The starting design is a 90-residue minibinder that sits against its target with two strands and two helices. The target is an N-terminal domain-containing protein from Actinomycetes, possibly just one domain of it. All structures and binding changes here are a computational model's predictions, not experimental observations.

Target: MFAARFRSRSFNNTMPIWVQHEAAFEAGRVPEPIPTLVAGYRQSQGLGRQVMKGQSGYMILARVTGRFATETPSDAGSWRRLGPREKPKAGEVVRSRMVGARPAYVWDASQTDGELLPIKSHQRKSRGSP

Starting binder: QSSSGSGGPGTLVSYPKFVPDPKTGLPKLARVTHKVKDIPKEELKDYREGYKNFIKFFEKQVKKSKSPANIKIYKRWVKLMKEFLRLSKR

This is the structural model for those sequences.
């Protein structure tokens, strides 16, 4: 995804992106003080762009979710965490909850080189489900 | 006024937010200013929870980092996020 996460189910990364891009601008690493389009390394490659040498990614936080299951959803103490590939048992209700955060890195388009970026987003989703 | 130490529903907060770019249809980052009461409740909750987690994480990164430039950046955004949390109390 070329844009940083801004959905209600993910961490809002706008402050870290803003501050790190401001510092990159002050250091002369990017030409404009306002970031435009941010994406992960592989997402940038998928758009035909390569991160330029010397361009450090902006550290953000990605949400880590766990799946929880119970046969009795009204009993708060009954929820058990499922393993990453564990299937719920018959009769169990499954819910996802945030259990932590991990560092992740994104780059602004000005930190990359390559093909012109798409202007319209109707053919792809601009936000992911983290 | 805008830099006051007191929060509340009528307090103004400024923060970076992705907004739709009418020219490209893609999100762009912009600095917005709103009264706390005018921020949708779920959106405010997301910003506050996110910022709390960022503060915890990046205060640790300040201790681990060997880059004075990165330390300065992390301290600045921790400060800005703490201010948002203080001003955005309902």
């Amino acid at each position: 995804m070329f844009a940083a996460r801004f959905r209600s189910r993910s961490f809002n990364n706008t402050m870290p992106i803003w501050v790190q891009h401001e510092a990159a601008f002050e250091a002369g690493r990017v030409p404009e003080p306002i970031p435009t389009l941010v994406a992960g390394y592989r997402q940038s490659q998928g758009l035909g762009r390569q991160v330029m040498k010397g361009q450090s990614g902006y550290m953000i936080l990605a949400r880590v979710t766990g799946r929880f299951a119970t046969e009795t959803p009204s009993d708060a103490g009954s929820w058990r965490r499922l393993g990453p590939r564990e299937k719920p048992k018959a009769g169990e209700v499954v819910r996802s909850r945030m259990v932590g955060a991990r560092p992740a890195y994104v780059w602004d388009a000005s930190q990359t080189d390559g093909e012109l970026l798409p202007i319209k987003s109707h053919q792809r989703k601009s936000r992911g489900s983290p | 006024q805008s830099s006051s130490g007191s929060g509340g529903p009528g307090t103004l907060v400024s923060y970076p937010k992705f907004v739709p770019d009418p020219k490209t249809g893609l999100p762009k980052l912009a600095r917005v200013t709103h009264k706390v009461k005018d921020i949708p409740k779920e959106e405010l909750k997301d910003y506050r929870e996110g910022y709390k987690n960022f503060i915890k994480f990046f205060e640790k990164q300040v201790k681990k980092s060997k880059s004075p430039a990165n330390i300065k950046i992390y301290k600045r955004w921790v400060k800005l996020m703490k201010e948002f949390l203080r001003l955005s109390k309902r």

On the binder's strands, P16, F18, L29 and R31 gather around target T14 and W18. Its first helix lays F54, F57 and F58 across the region around target M59 and L61. Its second helix follows the target helix from M15 to A23, with binder R76 forming a salt bridge to target E22. This design is the current lead until a mutant scores above it.

The first mutant, P16K with W77F, is predicted to bind more weakly. Binder P16, in the first strand, makes a backbone hydrogen bond to target T14 and rests against T14, M15 and W18. Binder W77, in the second helix, covers target P16, V19 and Q20. The mutant cannot be placed reliably on the target, and the loss cannot be assigned to either replacement alone.

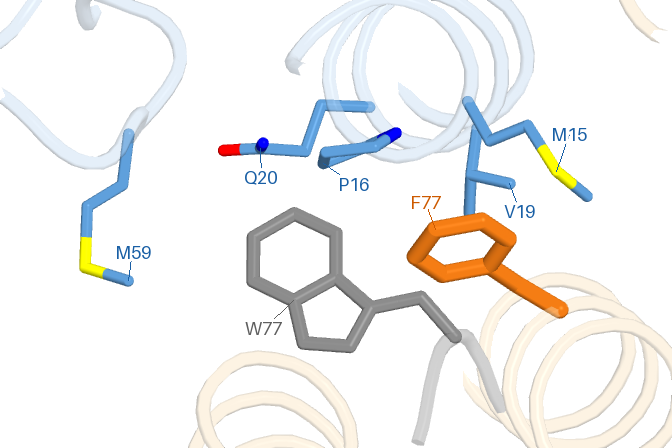
W77F, with the old side chain in gray, the new one in orange, and target M15, P16, V19, Q20 and M59 in blue. Dashes in these pictures mark polar contacts in a single prediction; the text goes by what most predictions agree on, which may be fewer bonds.

D46N, in the first helix, scores level with the current lead. The aspartate lies against target S8, whereas the asparagine only grazes R9 and N12. Contacts elsewhere with target F6, F11 and P103 drop away at no evident cost, and the starting design stays.

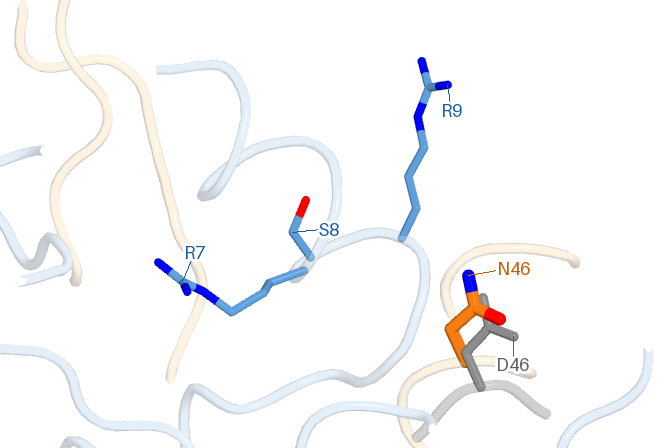
D46N beside target R7, S8 and R9.

N53R is expected to enhance affinity and becomes the current lead. This first-helix position keeps its contact with target F11 and now extends to M98, although binder I73 loses target A23. The extra reach is a plausible reason, since arginine's long aliphatic stem can lie along hydrophobic neighbours.

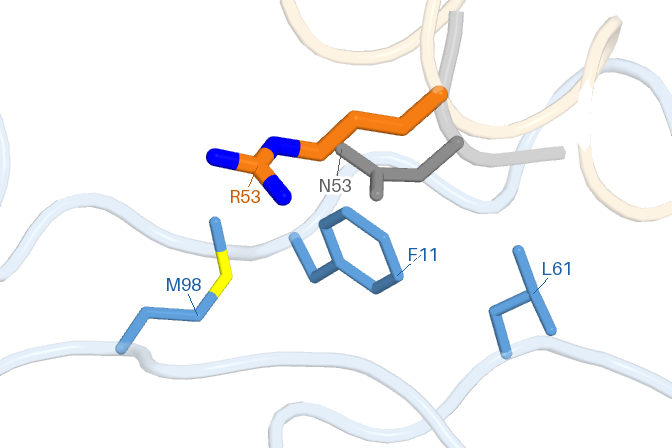
N53R with target F11, L61 and M98.

E42K leaves predicted binding essentially unchanged and is not kept. Neither side chain holds a steady target contact from this part of the first helix, which probably explains why the charge reversal is tolerated.

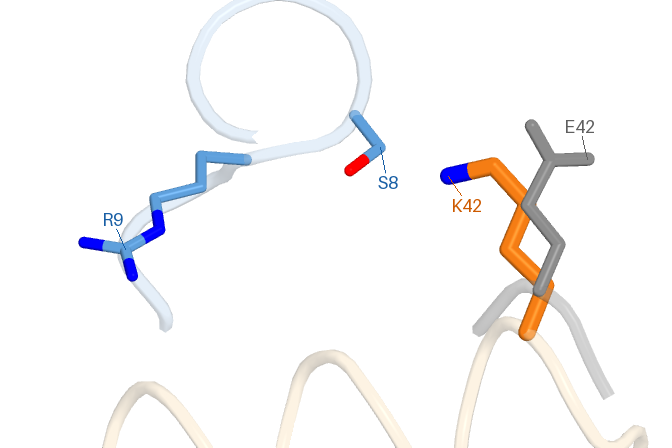
E42K, shown with target S8 and R9.

A30M, in the second strand, is neither superior nor inferior by the score. Alanine just brushes target W18, and the larger methionine does no more, so A30 remains.

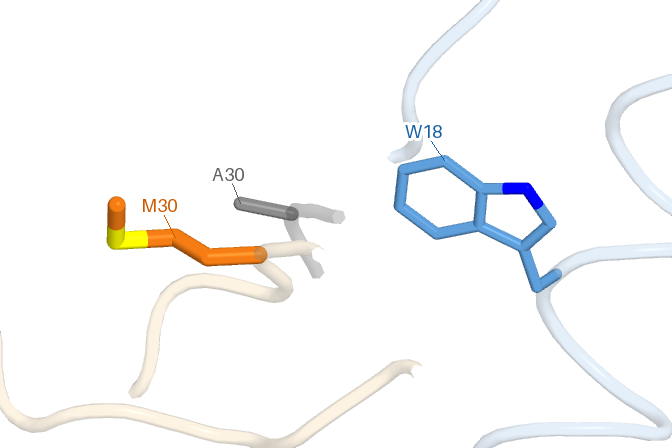
A30M next to target W18.

Together, R76I and M81L are predicted to diminish binding sharply. In the current lead, these second-helix residues supply the salt bridge to target E22 and a contact with target M15, respectively. Isoleucine cannot form that bridge, but with two replacements and no dependable bound structure, the share of each is unclear.

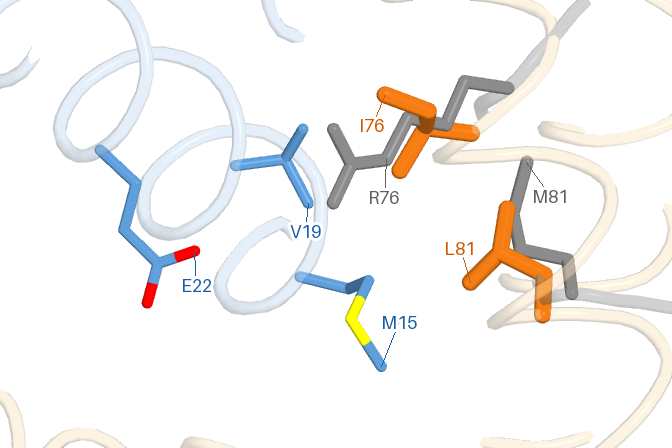
R76I and M81L with target M15, V19 and E22.

R76N alone scores below the current lead. Its placement on the target is also uncertain, so there are no new contacts to interpret. Asparagine is short and neutral, which suggests that losing the charge pair with target E22 is costly in itself. R76 stays.

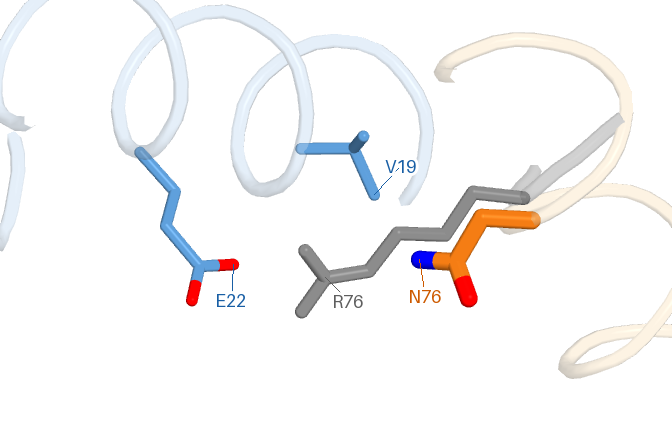
R76N laid onto the earlier design's pose, with target V19 and E22.

F54N is predicted to bind much more tightly and is carried forward. The phenylalanine, in the first helix, presses against target F11, N12, N13 and L61, while the asparagine only skims N13, P16 and L61. Elsewhere, binder Y51 gains target N12 and binder M81 gains target P16, though binder Y47 loses its hydrogen bond to N12. Perhaps the ring crowds this spot and its removal lets the helices settle, but the contacts alone do not account for so large a gain.

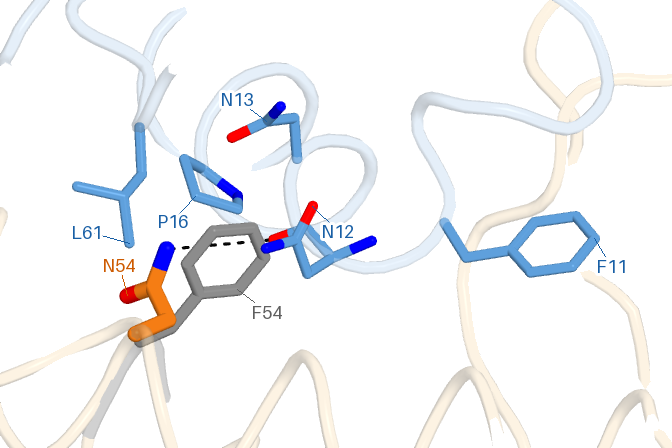
F54N among target F11, N12, N13, P16 and L61.

With I73T, expected affinity is about the same. The second-helix isoleucine makes only glancing contact with target V19, Q20 and A23. Threonine sits more closely against Q20, while binder Y51 loses target N12. The current lead keeps I73.

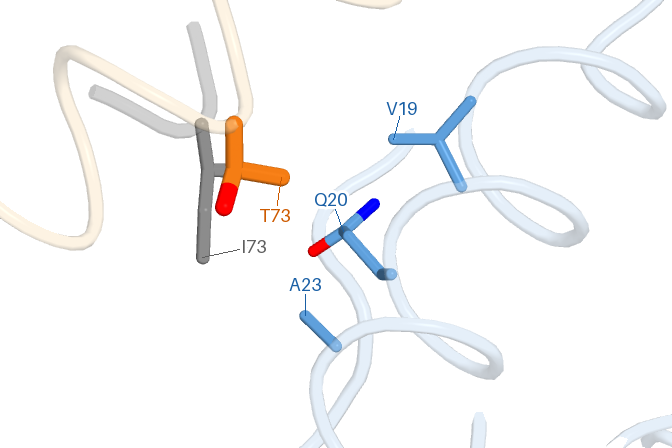
I73T facing target V19, Q20 and A23.

P16W is far inferior by the score and is dropped. Binder P16 nestles against target T14, M15 and W18 while its backbone bonds to T14, and the mutant yields no trustworthy arrangement to compare. Proline is compact and restrains the backbone, so a bulky replacement may spoil both the fit and the hydrogen bond. That would also be consistent with the mutant containing P16K.

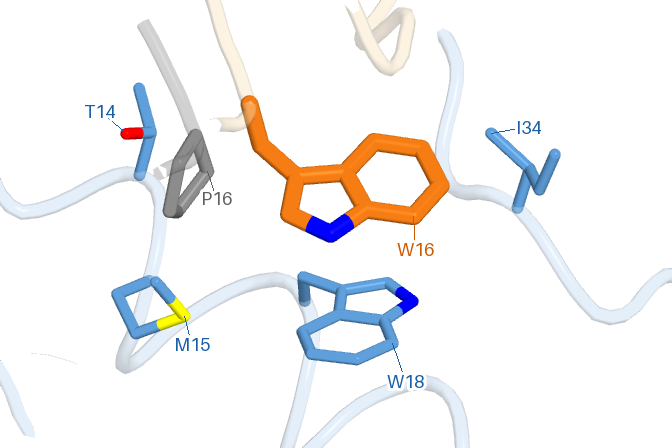
P16W with target T14, M15, W18 and I34.

R53Q makes no appreciable difference to predicted binding. In the current lead, the arginine only lightly touches target L61 and M98, and glutamine rests on F11 instead. A positive charge therefore seems unnecessary here, though R53 is retained.

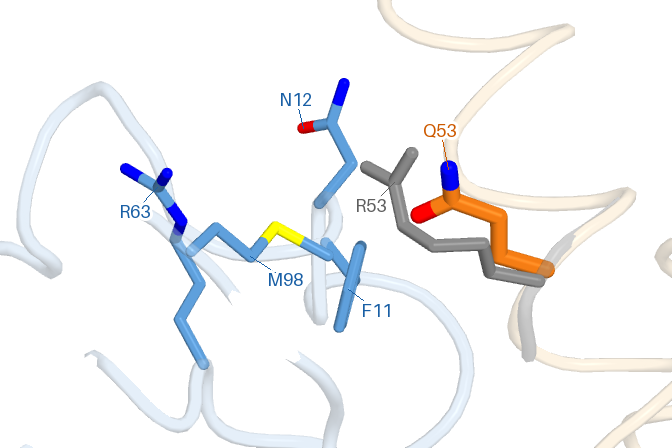
R53Q near target F11, N12, R63 and M98.

K17Q, in the first strand, is expected to reduce affinity. Both side chains merely graze target T14, and the mutant even adds a backbone hydrogen bond between binder L29 and target P35. The contacts do not explain the loss, and K17 stays.

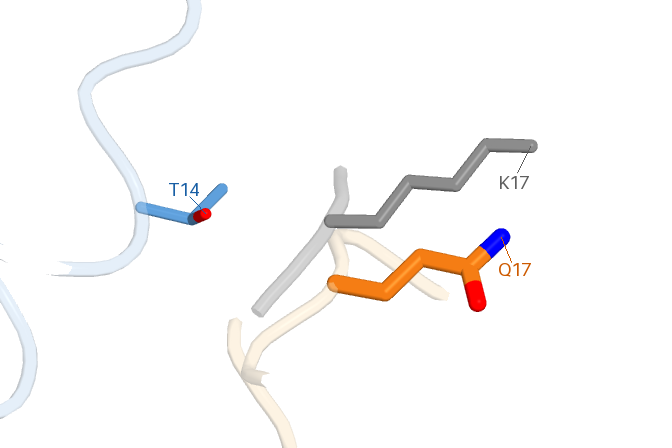
K17Q alongside target T14.

The pair L26W and W77A is predicted to boost binding, and both join the current lead. In the second strand, leucine contacts only target M1, whereas tryptophan spreads over M1, F2, L37 and P118 and hydrogen-bonds to the P118 backbone. An indole suits such a site, offering a broad hydrophobic face and an NH donor. At binder position 77, alanine keeps target V19 but gives up P16 and Q20. Meanwhile, binder F57 and Q61 gain target M59, and binder F58 gains target P16. The benefit could come from the new tryptophan, from repacking around the alanine, or from both.

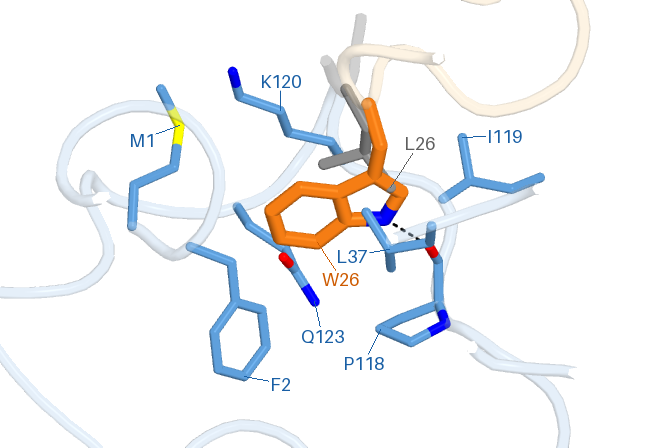
L26W with target M1, F2, L37, P118, I119, K120 and Q123.

R53E scores on a par with the current lead and is not adopted. The arginine now lies close to target R9, a like charge, while glutamate leans on F11. Removing that apparent repulsion brings no net gain. Since arginine beats asparagine, and glutamine and glutamate each match arginine, length appears to matter more than charge.

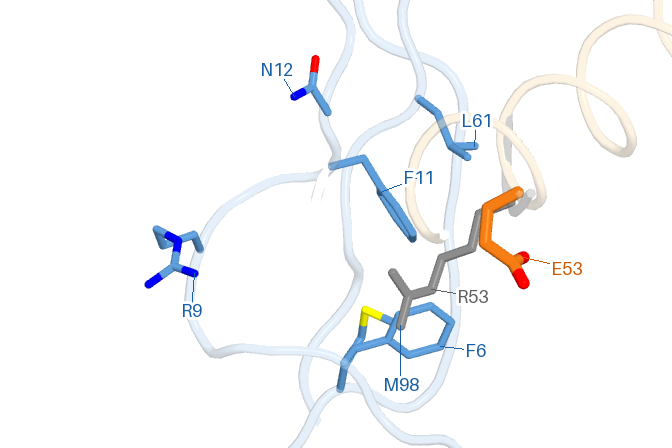
R53E amid target F6, R9, F11, N12, L61 and M98.

R76K is predicted to bind about as tightly as the current lead. Lysine preserves both the contact with target V19 and the salt bridge to E22, supporting the idea that this position needs a long, positively charged side chain. The arginine remains.

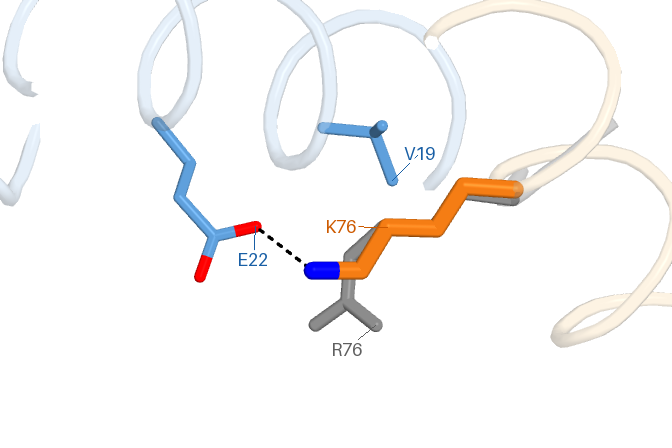
R76K opposite target V19 and E22.

Combining N54L and Q61I, both in the first helix, has no clear effect on expected affinity, and neither is kept. Binder N54 hydrogen-bonds to the backbone of target N12, and leucine trades that for packing against N13, P16 and L61. Binder position 61 contacts target M59 either way, while binder Y74 shifts from M59 to Q20. Unless the replacements offset each other, position 54 need not be polar, and the earlier gain more likely reflects removing the aromatic ring.

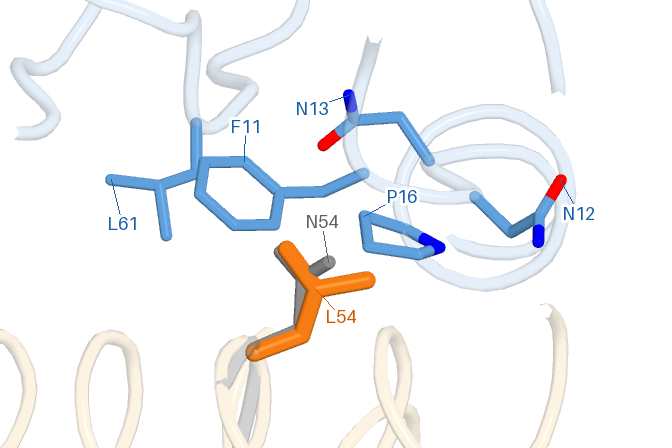
N54L among target F11, N12, N13, P16 and L61.

The best design overall carries L26W, N53R, F54N and W77A. It scores far above the start, and its interface is modelled with confidence.

Final binder: QSSSGSGGPGTLVSYPKFVPDPKTGWPKLARVTHKVKDIPKEELKDYREGYKRNIKFFEKQVKKSKSPANIKIYKRAVKLMKEFLRLSKR

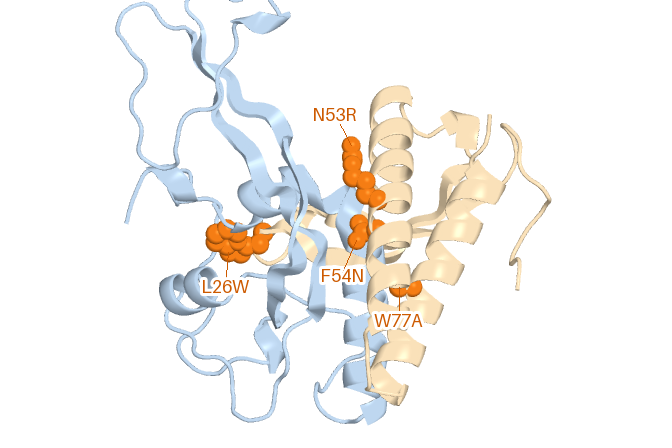
The whole final complex, with the target in pale blue, the binder in pale orange and the side chains that differ from the start as orange spheres.

For this target, the predictions favor binder strands that keep proline at 16 against target T14, M15 and W18, with hydrophobic F18 and L29 nearby. They also favor tryptophan at binder position 26, reaching target M1, F2, L37 and P118, together with alanine at binder position 77, although these two are supported only as a pair.

On the binder's helices, the preference is for arginine or lysine at 76 to meet target E22, a medium-sized, nonaromatic residue at 54, and a side chain longer than asparagine at 53, whatever its charge. Binder F57, F58, L80 and M81 provide hydrophobic cover for target M15, P16, M59 and L61, though none is tested alone. The replacements tried at binder positions 30, 42, 46 and 73 make little difference. The choices to avoid in the binder, by these predictions, are a bulky residue at 16, glutamine in place of K17, phenylalanine at 54 and a short, uncharged side chain at 76.